# A helical minibinder on the strands and loops of FliW

The binder covers a surface of the flagellar assembly factor FliW, from Bacillota, where hydrophobic side chains on β-strands lie between loops carrying aromatic and charged residues. It is a 63-residue minibinder that meets this surface mainly through helices 1 and 2.

Target: MNIKTRDFGYIAVNEEDEITFTCGMYGFEEYKKYVILKDSPEDDVMYLQSLENSDLSFVLIDPYAVATGFDPSVNEEDLNDLETAGESELKFLVIAIIKEEIKDSVVNLKSPIALNPKTRKAKQVILQNSYPLRYSILQEGDSIC

Starting binder: GPSWRLQLRHFQNFLPVAEDEEEIEELLADLMAAVREFPDADEEEAEELAEAMEERLREIRRR

Here is the predicted structure of the unmutated complex.
């Protein structure tokens, strides 16, 4: 199907690409259905686009590409909601606060999006780790702990 | 490039997760910088969110 979006024009979305949030994003809990968009296969930057609100999107970055030693610990309730036994079955993506240049941006390592690729269910989780809400992409802090 | 609406969405998402004074002070500083940086920034939206951040700071400081 084709979906009109504010920032990406019309996009073609296959049903199998749809992601369903168990408990919508913080501050946007009423929106449950999203798709992940990438401008190019080489880009490290992705976008989480709502299928229910054309004006709602977030910038996503792979936390493993920007934070050495990222090792998420998810509580048992969230693992149950995502229908998995452990973090190793999940894909993690983090939301960024964007600057003019992406290298100056910060990412939220405290509350990533966890996606179960088998069920295509997702949840924005608060990790049990002590990760910061603002982690600099260029100046990796020593304190990812 | 990023738009004011995209910045606003990130701030609206991050505030409920912030737990301490430092986290909220950093978000507020980022919000104020974004207002100056983006010509399409909506002052009323920014003021409402800044007030929410300041109320969270007042609650934390009262402990």
């Amino acid at each position: 199907m084709n979906i009109k979006t504010r920032d990406f024009g019309y996009i073609a979305v296959n049903e199998e690409d749809e992601i369903t949030f168990t408990c919508g994003m913080y501050g946007f809990e009423e929106y449950k259905k999203y798709v992940i968009l990438k401008d190019s296969p080489e880009d490290d930057v992705m976008y989480l686009q709502s299928l229910e609100n054309s004006d709602l999107s977030f910038v996503l970055i792979d936390p493993y590409a920007v934070a050495t030693g990222f090792d998420p610990s998810v509580n048992e309730e969230d693992l149950n909601d995502l229908e998995t036994a452990g973090e190793s079955e999940l894909k993690f993506l983090v939301i960024a606060i964007i600057k003019e240049e992406i290298k100056d941006s910060v990412v939220n390592l405290k509350s990533p999006i966890a996606l179960n690729p088998k069920t295509r269910k997702a949840k924005q989780v608060i990790l049990q780790n002590s990760y910061p809400l603002r982690y600099s992409i260029l100046q990796e802090g020593d304190s990812i702990c | 490039g990023p738009s004011w609406r995209l910045q606003l969405r990130h701030f609206q998402n991050f505030l409920p997760v912030a737990e301490d004074e430092e986290e909220i002070e950093e978000l507020l500083a980022d919000l104020m910088a974004a207002v100056r940086e983006f010509p399409d920034a909506d002052e009323e939206e920014a003021e409402e969110l800044a007030e929410a951040m300041e109320e969270r700071l007042r609650e934390i400081r009262r402990r």

Every structure and outcome here reflects how a predictive model sees the interface, and none comes from the bench. Mutations are always in the binder. Each mutant is built on, and compared with, the best design so far, called the reference.

## The middle of helix 1 and the face of helix 2

Problem: What happens with F14H in helix 1, plus E26R and D30E in helix 2?

Solution: The mutant is much less likely to bind, by the model, and has no reliable pose. Binder F14 rests on target I95, I97, N108 and L133, a largely hydrophobic patch that may suit histidine poorly. E26R also turns a salt-bridge partner of target R134 into a like charge, while D30E lengthens another.

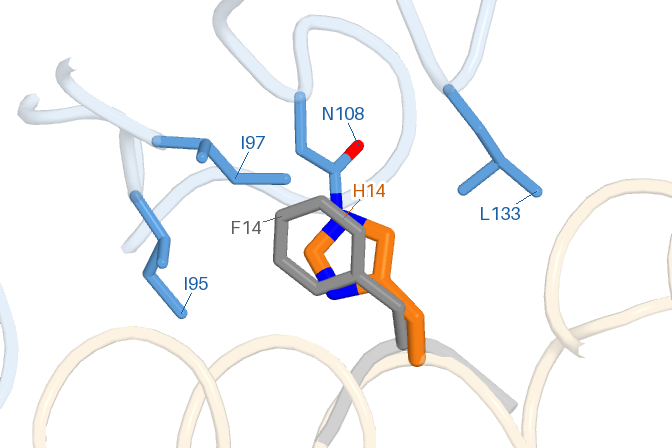
F14H beside target I95, I97, N108 and L133, with the old side chain gray, the new one orange and target residues blue. Here and below, any dashes link polar atoms that lie close in one sampled model; the text counts only contacts that most of the models share.

Problem: How does the binder fare with R9K, N13I, P16L and D30E?

Solution: Its modelled chance of binding falls steeply, and it cannot be placed with confidence. Binder N13 hydrogen-bonds to target Q124 and the backbone of target Y26, which an isoleucine side chain cannot do. That is a plausible cause, though three other mutations accompany it.

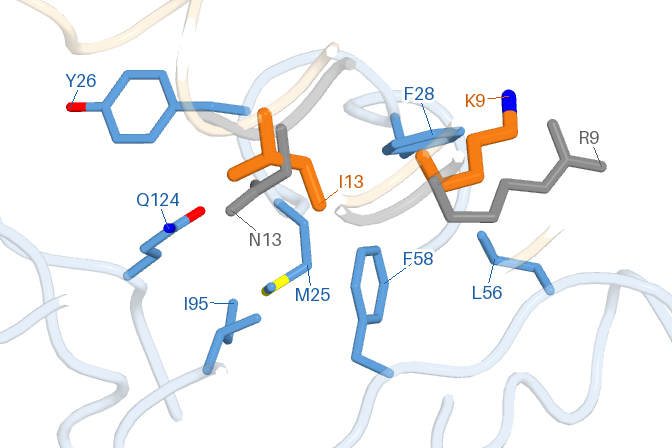
N13I and R9K, laid onto the earlier design's pose, near target Y26, F28, F58 and Q124.

Problem: What about N13M and P16F, both in helix 1?

Solution: Binding is far less likely in the model, again without a dependable pose. Methionine lacks asparagine's hydrogen-bonding amide, and phenylalanine adds bulk where proline meets target Y26.

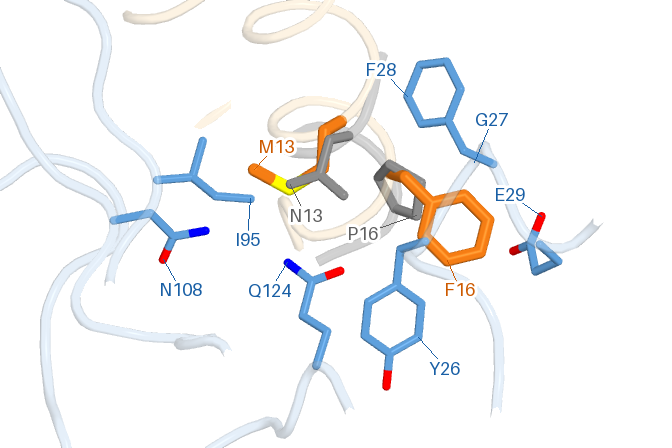
N13M and P16F near target Y26, F28 and Q124.

Problem: What follows from A18L, in the connecting loop, with E26H?

Solution: By the model, this mutant is less likely to bind. The leucine reaches target L133, but neighbouring binder V17 loses touch with target K110 and S111, suggesting a displaced helix end. Histidine still lies against target R134, without glutamate's salt bridge.

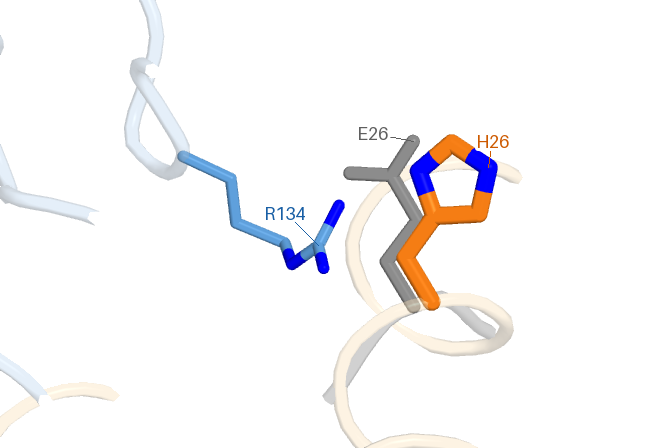
E26H beside target R134.

Problem: How do Q7T, R9D and N13H, along helix 1, affect the design?

Solution: The model finds binding much less likely and settles on no pose. Threonine may be too short for binder Q7's hydrogen bond to the backbone of target I98. Aspartate offers little of arginine's long stem to target F28, L56 and F58, and histidine reshapes the polar group at position 13.

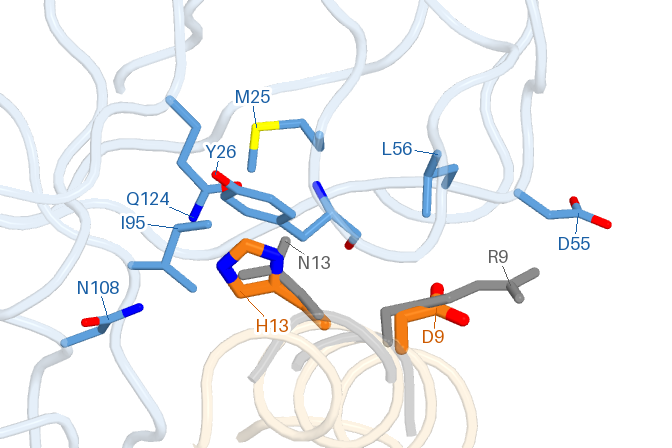
N13H and R9D near target Y26, D55, L56 and Q124.

## The two ends of helix 1

Problem: What is the effect of R9Q, P16Y, V17H and E19D?

Solution: The mutant is predicted to be less likely to bind. Glutamine gains hydrogen bonds to the backbone of target D55 and S57 but leaves F58. Histidine bonds to target S111 and Q124 but leaves L133. Tyrosine keeps the contact with target Y26, and aspartate the salt bridge to target K110. The new polar bonds may not repay the lost hydrophobic packing.

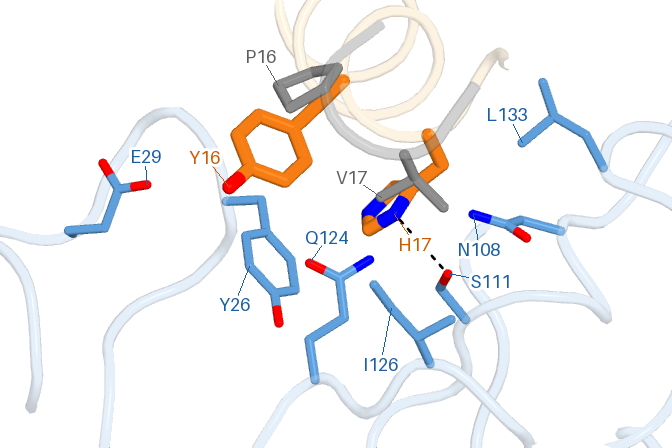
V17H and P16Y near target Y26, S111, Q124 and L133.

Problem: Where does Q12M with D30Q leave the binder?

Solution: It is far less likely to bind, by the model, and its placement is uncertain. D30Q removes a charge paired with target R134. Methionine would seem compatible with target F28, which binder Q12 touches, so the contacts leave the size of the drop unexplained.

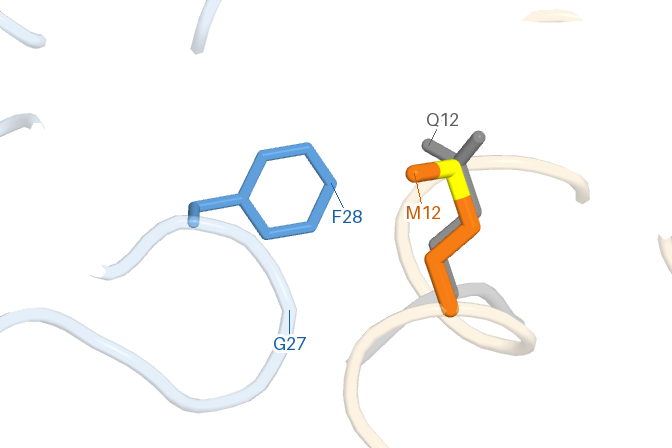
Q12M beside target G27 and F28.

Problem: What do P2F, R5Y, F14M and V17T do together?

Solution: The predicted likelihood of binding is about unchanged, and the reference stays. Phenylalanine near the N-terminus adds contacts with target V45, Y47 and V59, and tyrosine removes a positive charge beside target R6. Methionine retains only target L133, while threonine leaves target I126 and L133. Gains and losses may cancel.

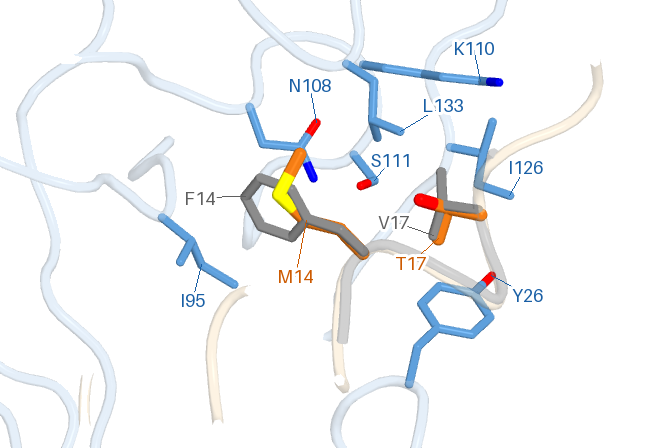
V17T and F14M near target Y26, I95, S111 and L133.

Problem: How does helix 1 respond to L6T, H10N, P16Y and V17L?

Solution: This mutant is more likely to bind, by the model, and becomes the reference. Where binder L6 only touches target V59, threonine also meets Y47 and F58 and hydrogen-bonds to target D7 and S57. The smaller asparagine keeps histidine's bonds to the backbone of target V59 and A96. Tyrosine covers target Y26 and G27, while leucine holds target Y26 and S111 but sheds valine's other contacts. Threonine's hydroxyl is a plausible contributor, though no mutation is isolated.

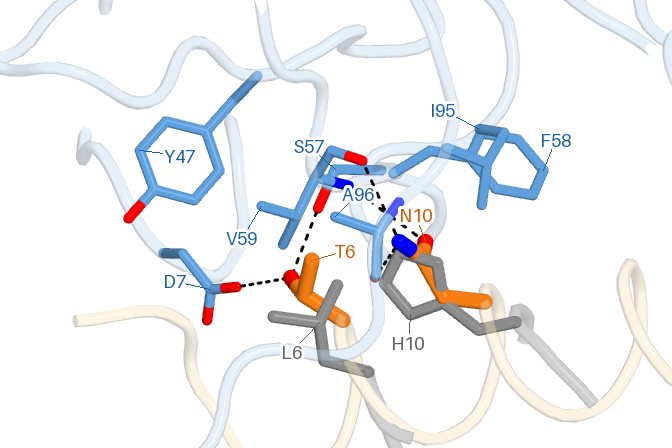
H10N and L6T near target D7, S57, V59 and A96.

Problem: What comes of Q12L with L17V, which restores the starting valine?

Solution: Binding becomes less likely in the model. Leucine touches target F28 as glutamine does, and valine regains target L133, while binder T6 slips off target V59. These small shifts do not clearly explain the result.

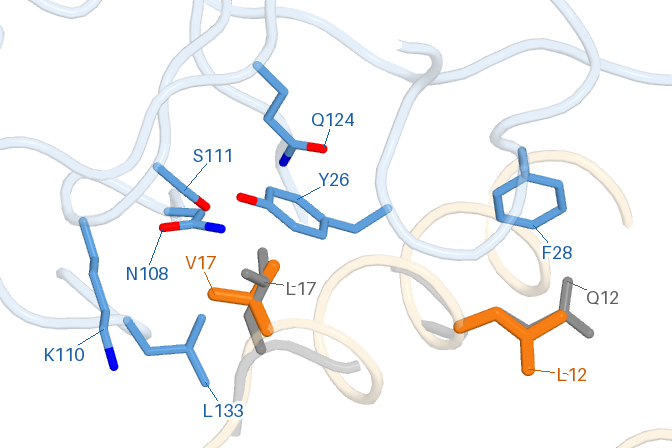
L17V and Q12L near target Y26, F28, S111 and L133.

## The stretch facing FliW's strands

Problem: What happens with Q7I, R9E, N13I and F14T?

Solution: The mutant is much less likely to bind, according to the model. Position 7 loses its bond to the target I98 backbone. Position 13 trades its hydrogen bonds for packing that includes target M25, F58 and I95, and threonine keeps only target I97 and L133 from phenylalanine's broad patch. Glutamate forms a salt bridge with target R6, apparently too little to compensate.

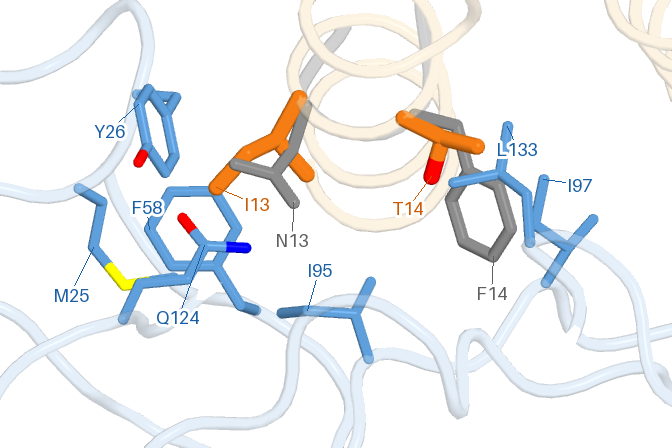
N13I and F14T near target Y26, I95, I97, Q124 and L133.

Problem: How does T6K fare alongside L27M in helix 2?

Solution: The modelled chance of binding declines. Lysine lies against target D7, F8 and Y47 but loses threonine's hydrogen bonds to D7 and S57. Position 27 has little target contact either way, so the lysine is the likelier cause, although an effect on the binder's fold remains possible.

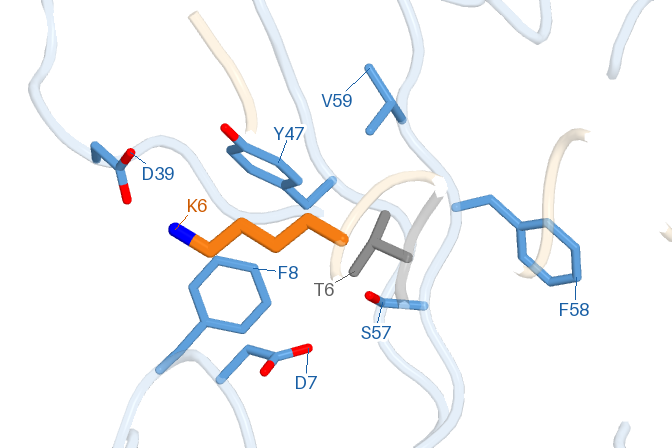
T6K near target D7, F8, Y47 and S57.

Problem: What is the effect of F11L in helix 1 with A33D in helix 2?

Solution: The model rates binding as more likely, and both mutations pass into the reference. Leucine preserves phenylalanine's contact with target I97. Alanine has no lasting partner, whereas aspartate forms a salt bridge with target K99. That added charge pair may account for the gain, but it is not tested alone.

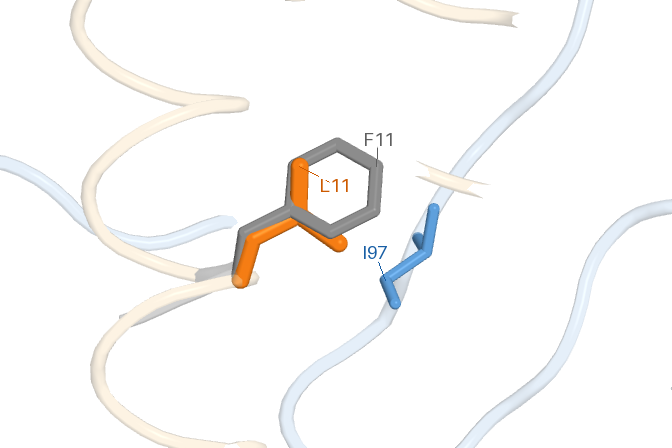
F11L beside target I97.

Problem: What do Q7N, N10Q and Y16G do to helix 1?

Solution: They leave the binder far less likely to bind, by the model. The shortened residue 7 loses its bond to the target I98 backbone, while glutamine at 10 keeps asparagine's contacts. Glycine gives up target Y26 and G27 and may also loosen the helix.

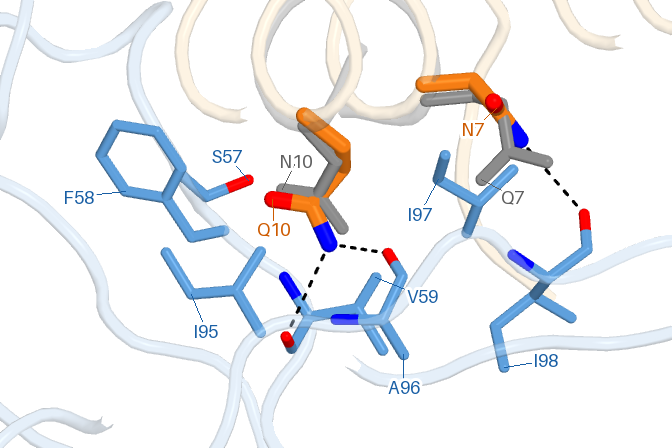
N10Q and Q7N near target V59, A96, I97 and I98.

## The charged rim

Problem: How do E19I, in the connecting loop, and E23I, in helix 2, turn out?

Solution: This mutant is less likely to bind in the model. Position 19 loses its salt bridge to target K110, and position 23 shifts from target L133 to R134. Binder L17 also loses a backbone bond to K110. Hydrophobic side chains seem a poor match for this basic edge.

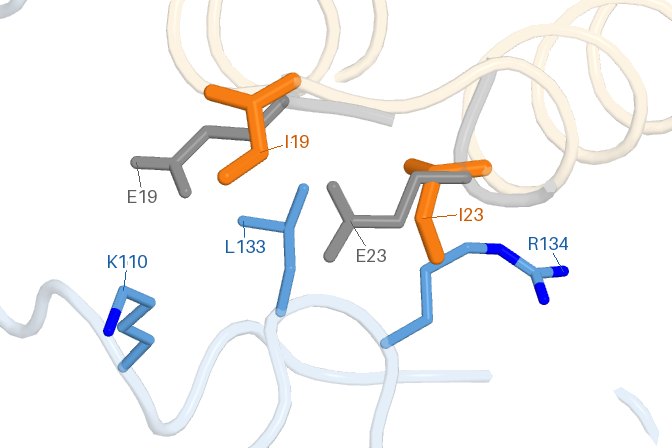
E23I and E19I near target K110, L133 and R134.

Problem: What about R9E with E26Q?

Solution: The mutant is about as likely to bind as the reference, by the model, and is not carried forward. Glutamate keeps target F28 and L56, leaves F58, and gains a salt bridge to target R6 and a bond to the S57 backbone. Glutamine replaces the salt bridge to target R134 with a hydrogen bond. Neither original charge appears essential in this pairing.

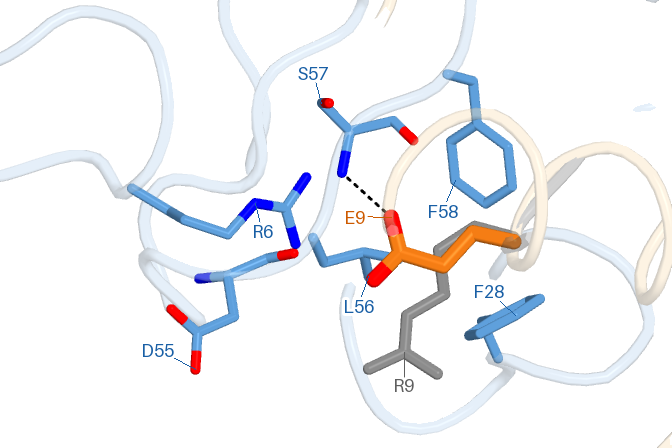
R9E near target R6, F28, L56 and S57.

Problem: What follows from G1L, N13T and Y16N?

Solution: Predicted binding becomes much less likely. Residue 1 loses a backbone bond to target Y47 and moves to target I98, K99 and E100. Asparagine at 16 bonds to the target Y26 backbone but leaves G27. Threonine at 13 meets target F28, F58 and I95 without the bonds to Y26 and Q124, again suggesting that packing cannot replace them.

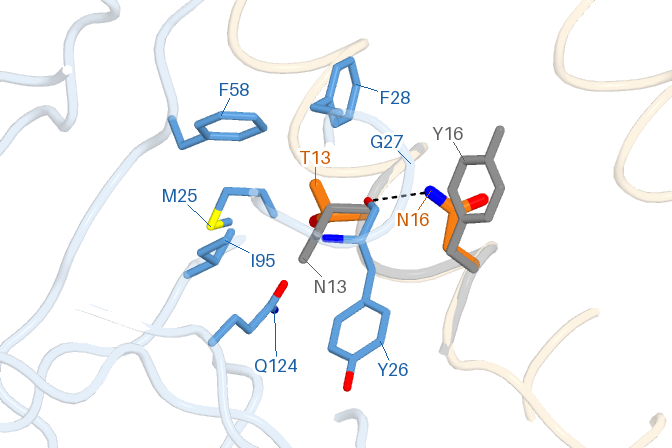
N13T and Y16N near target Y26, G27, F58 and Q124.

Problem: How does the binder fare with R5I, E19D and L28M?

Solution: It is more likely to bind, by the model, and becomes the reference. Isoleucine still touches target R6 but removes the repulsion between two arginines, a plausible source of the gain. Aspartate only grazes target K110, losing the salt bridge, and position 28 stays clear of the target. Elsewhere, binder N10 gains a bond to the target S57 backbone.

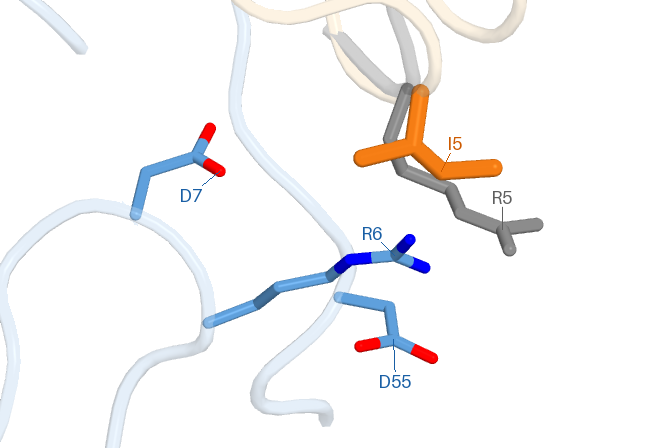
R5I near target R6, D7 and D55.

## The whole interface

The best design carries R5I, L6T, H10N, F11L, P16Y, V17L, E19D, L28M and A33D. By the model, it is far more likely to bind than the starting binder, and its interface is confidently predicted.

Final binder: GPSWITQLRNLQNFLYLADDEEEIEELMADLMDAVREFPDADEEEAEELAEAMEERLREIRRR

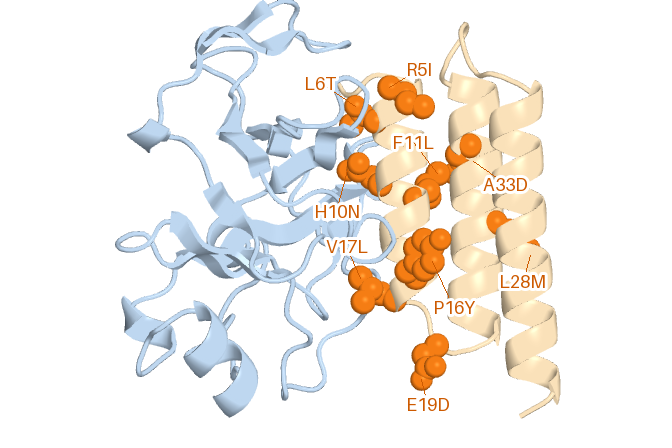
The final complex, with the target pale blue, the binder pale orange and side chains that differ from the start as orange spheres.

Because mutations come in groups, FliW's preferences are inferences. The predictions favor a helix anchored by polar side chains: binder T6 to target D7 and S57, Q7 and N10 to the target backbone, and N13 to target Y26 and Q124. Every mutant that replaces N13 or Q7 is predicted to fare much worse.

Around those anchors, the predictions favor hydrophobic packing: leucine at binder position 11 on target I97, a large nonpolar residue at 14 against target L133 and its neighbours, and tyrosine at 16 and leucine at 17 over target Y26. On helix 2, they favor acidic residues at 30 and 33, facing target R134 and K99, with glutamate or possibly glutamine at 26.

They argue against a positive charge at binder position 5 beside target R6, lysine at 6, polar residues at 14, glycine at 16, and stripping the acidic side chains from both 19 and 23.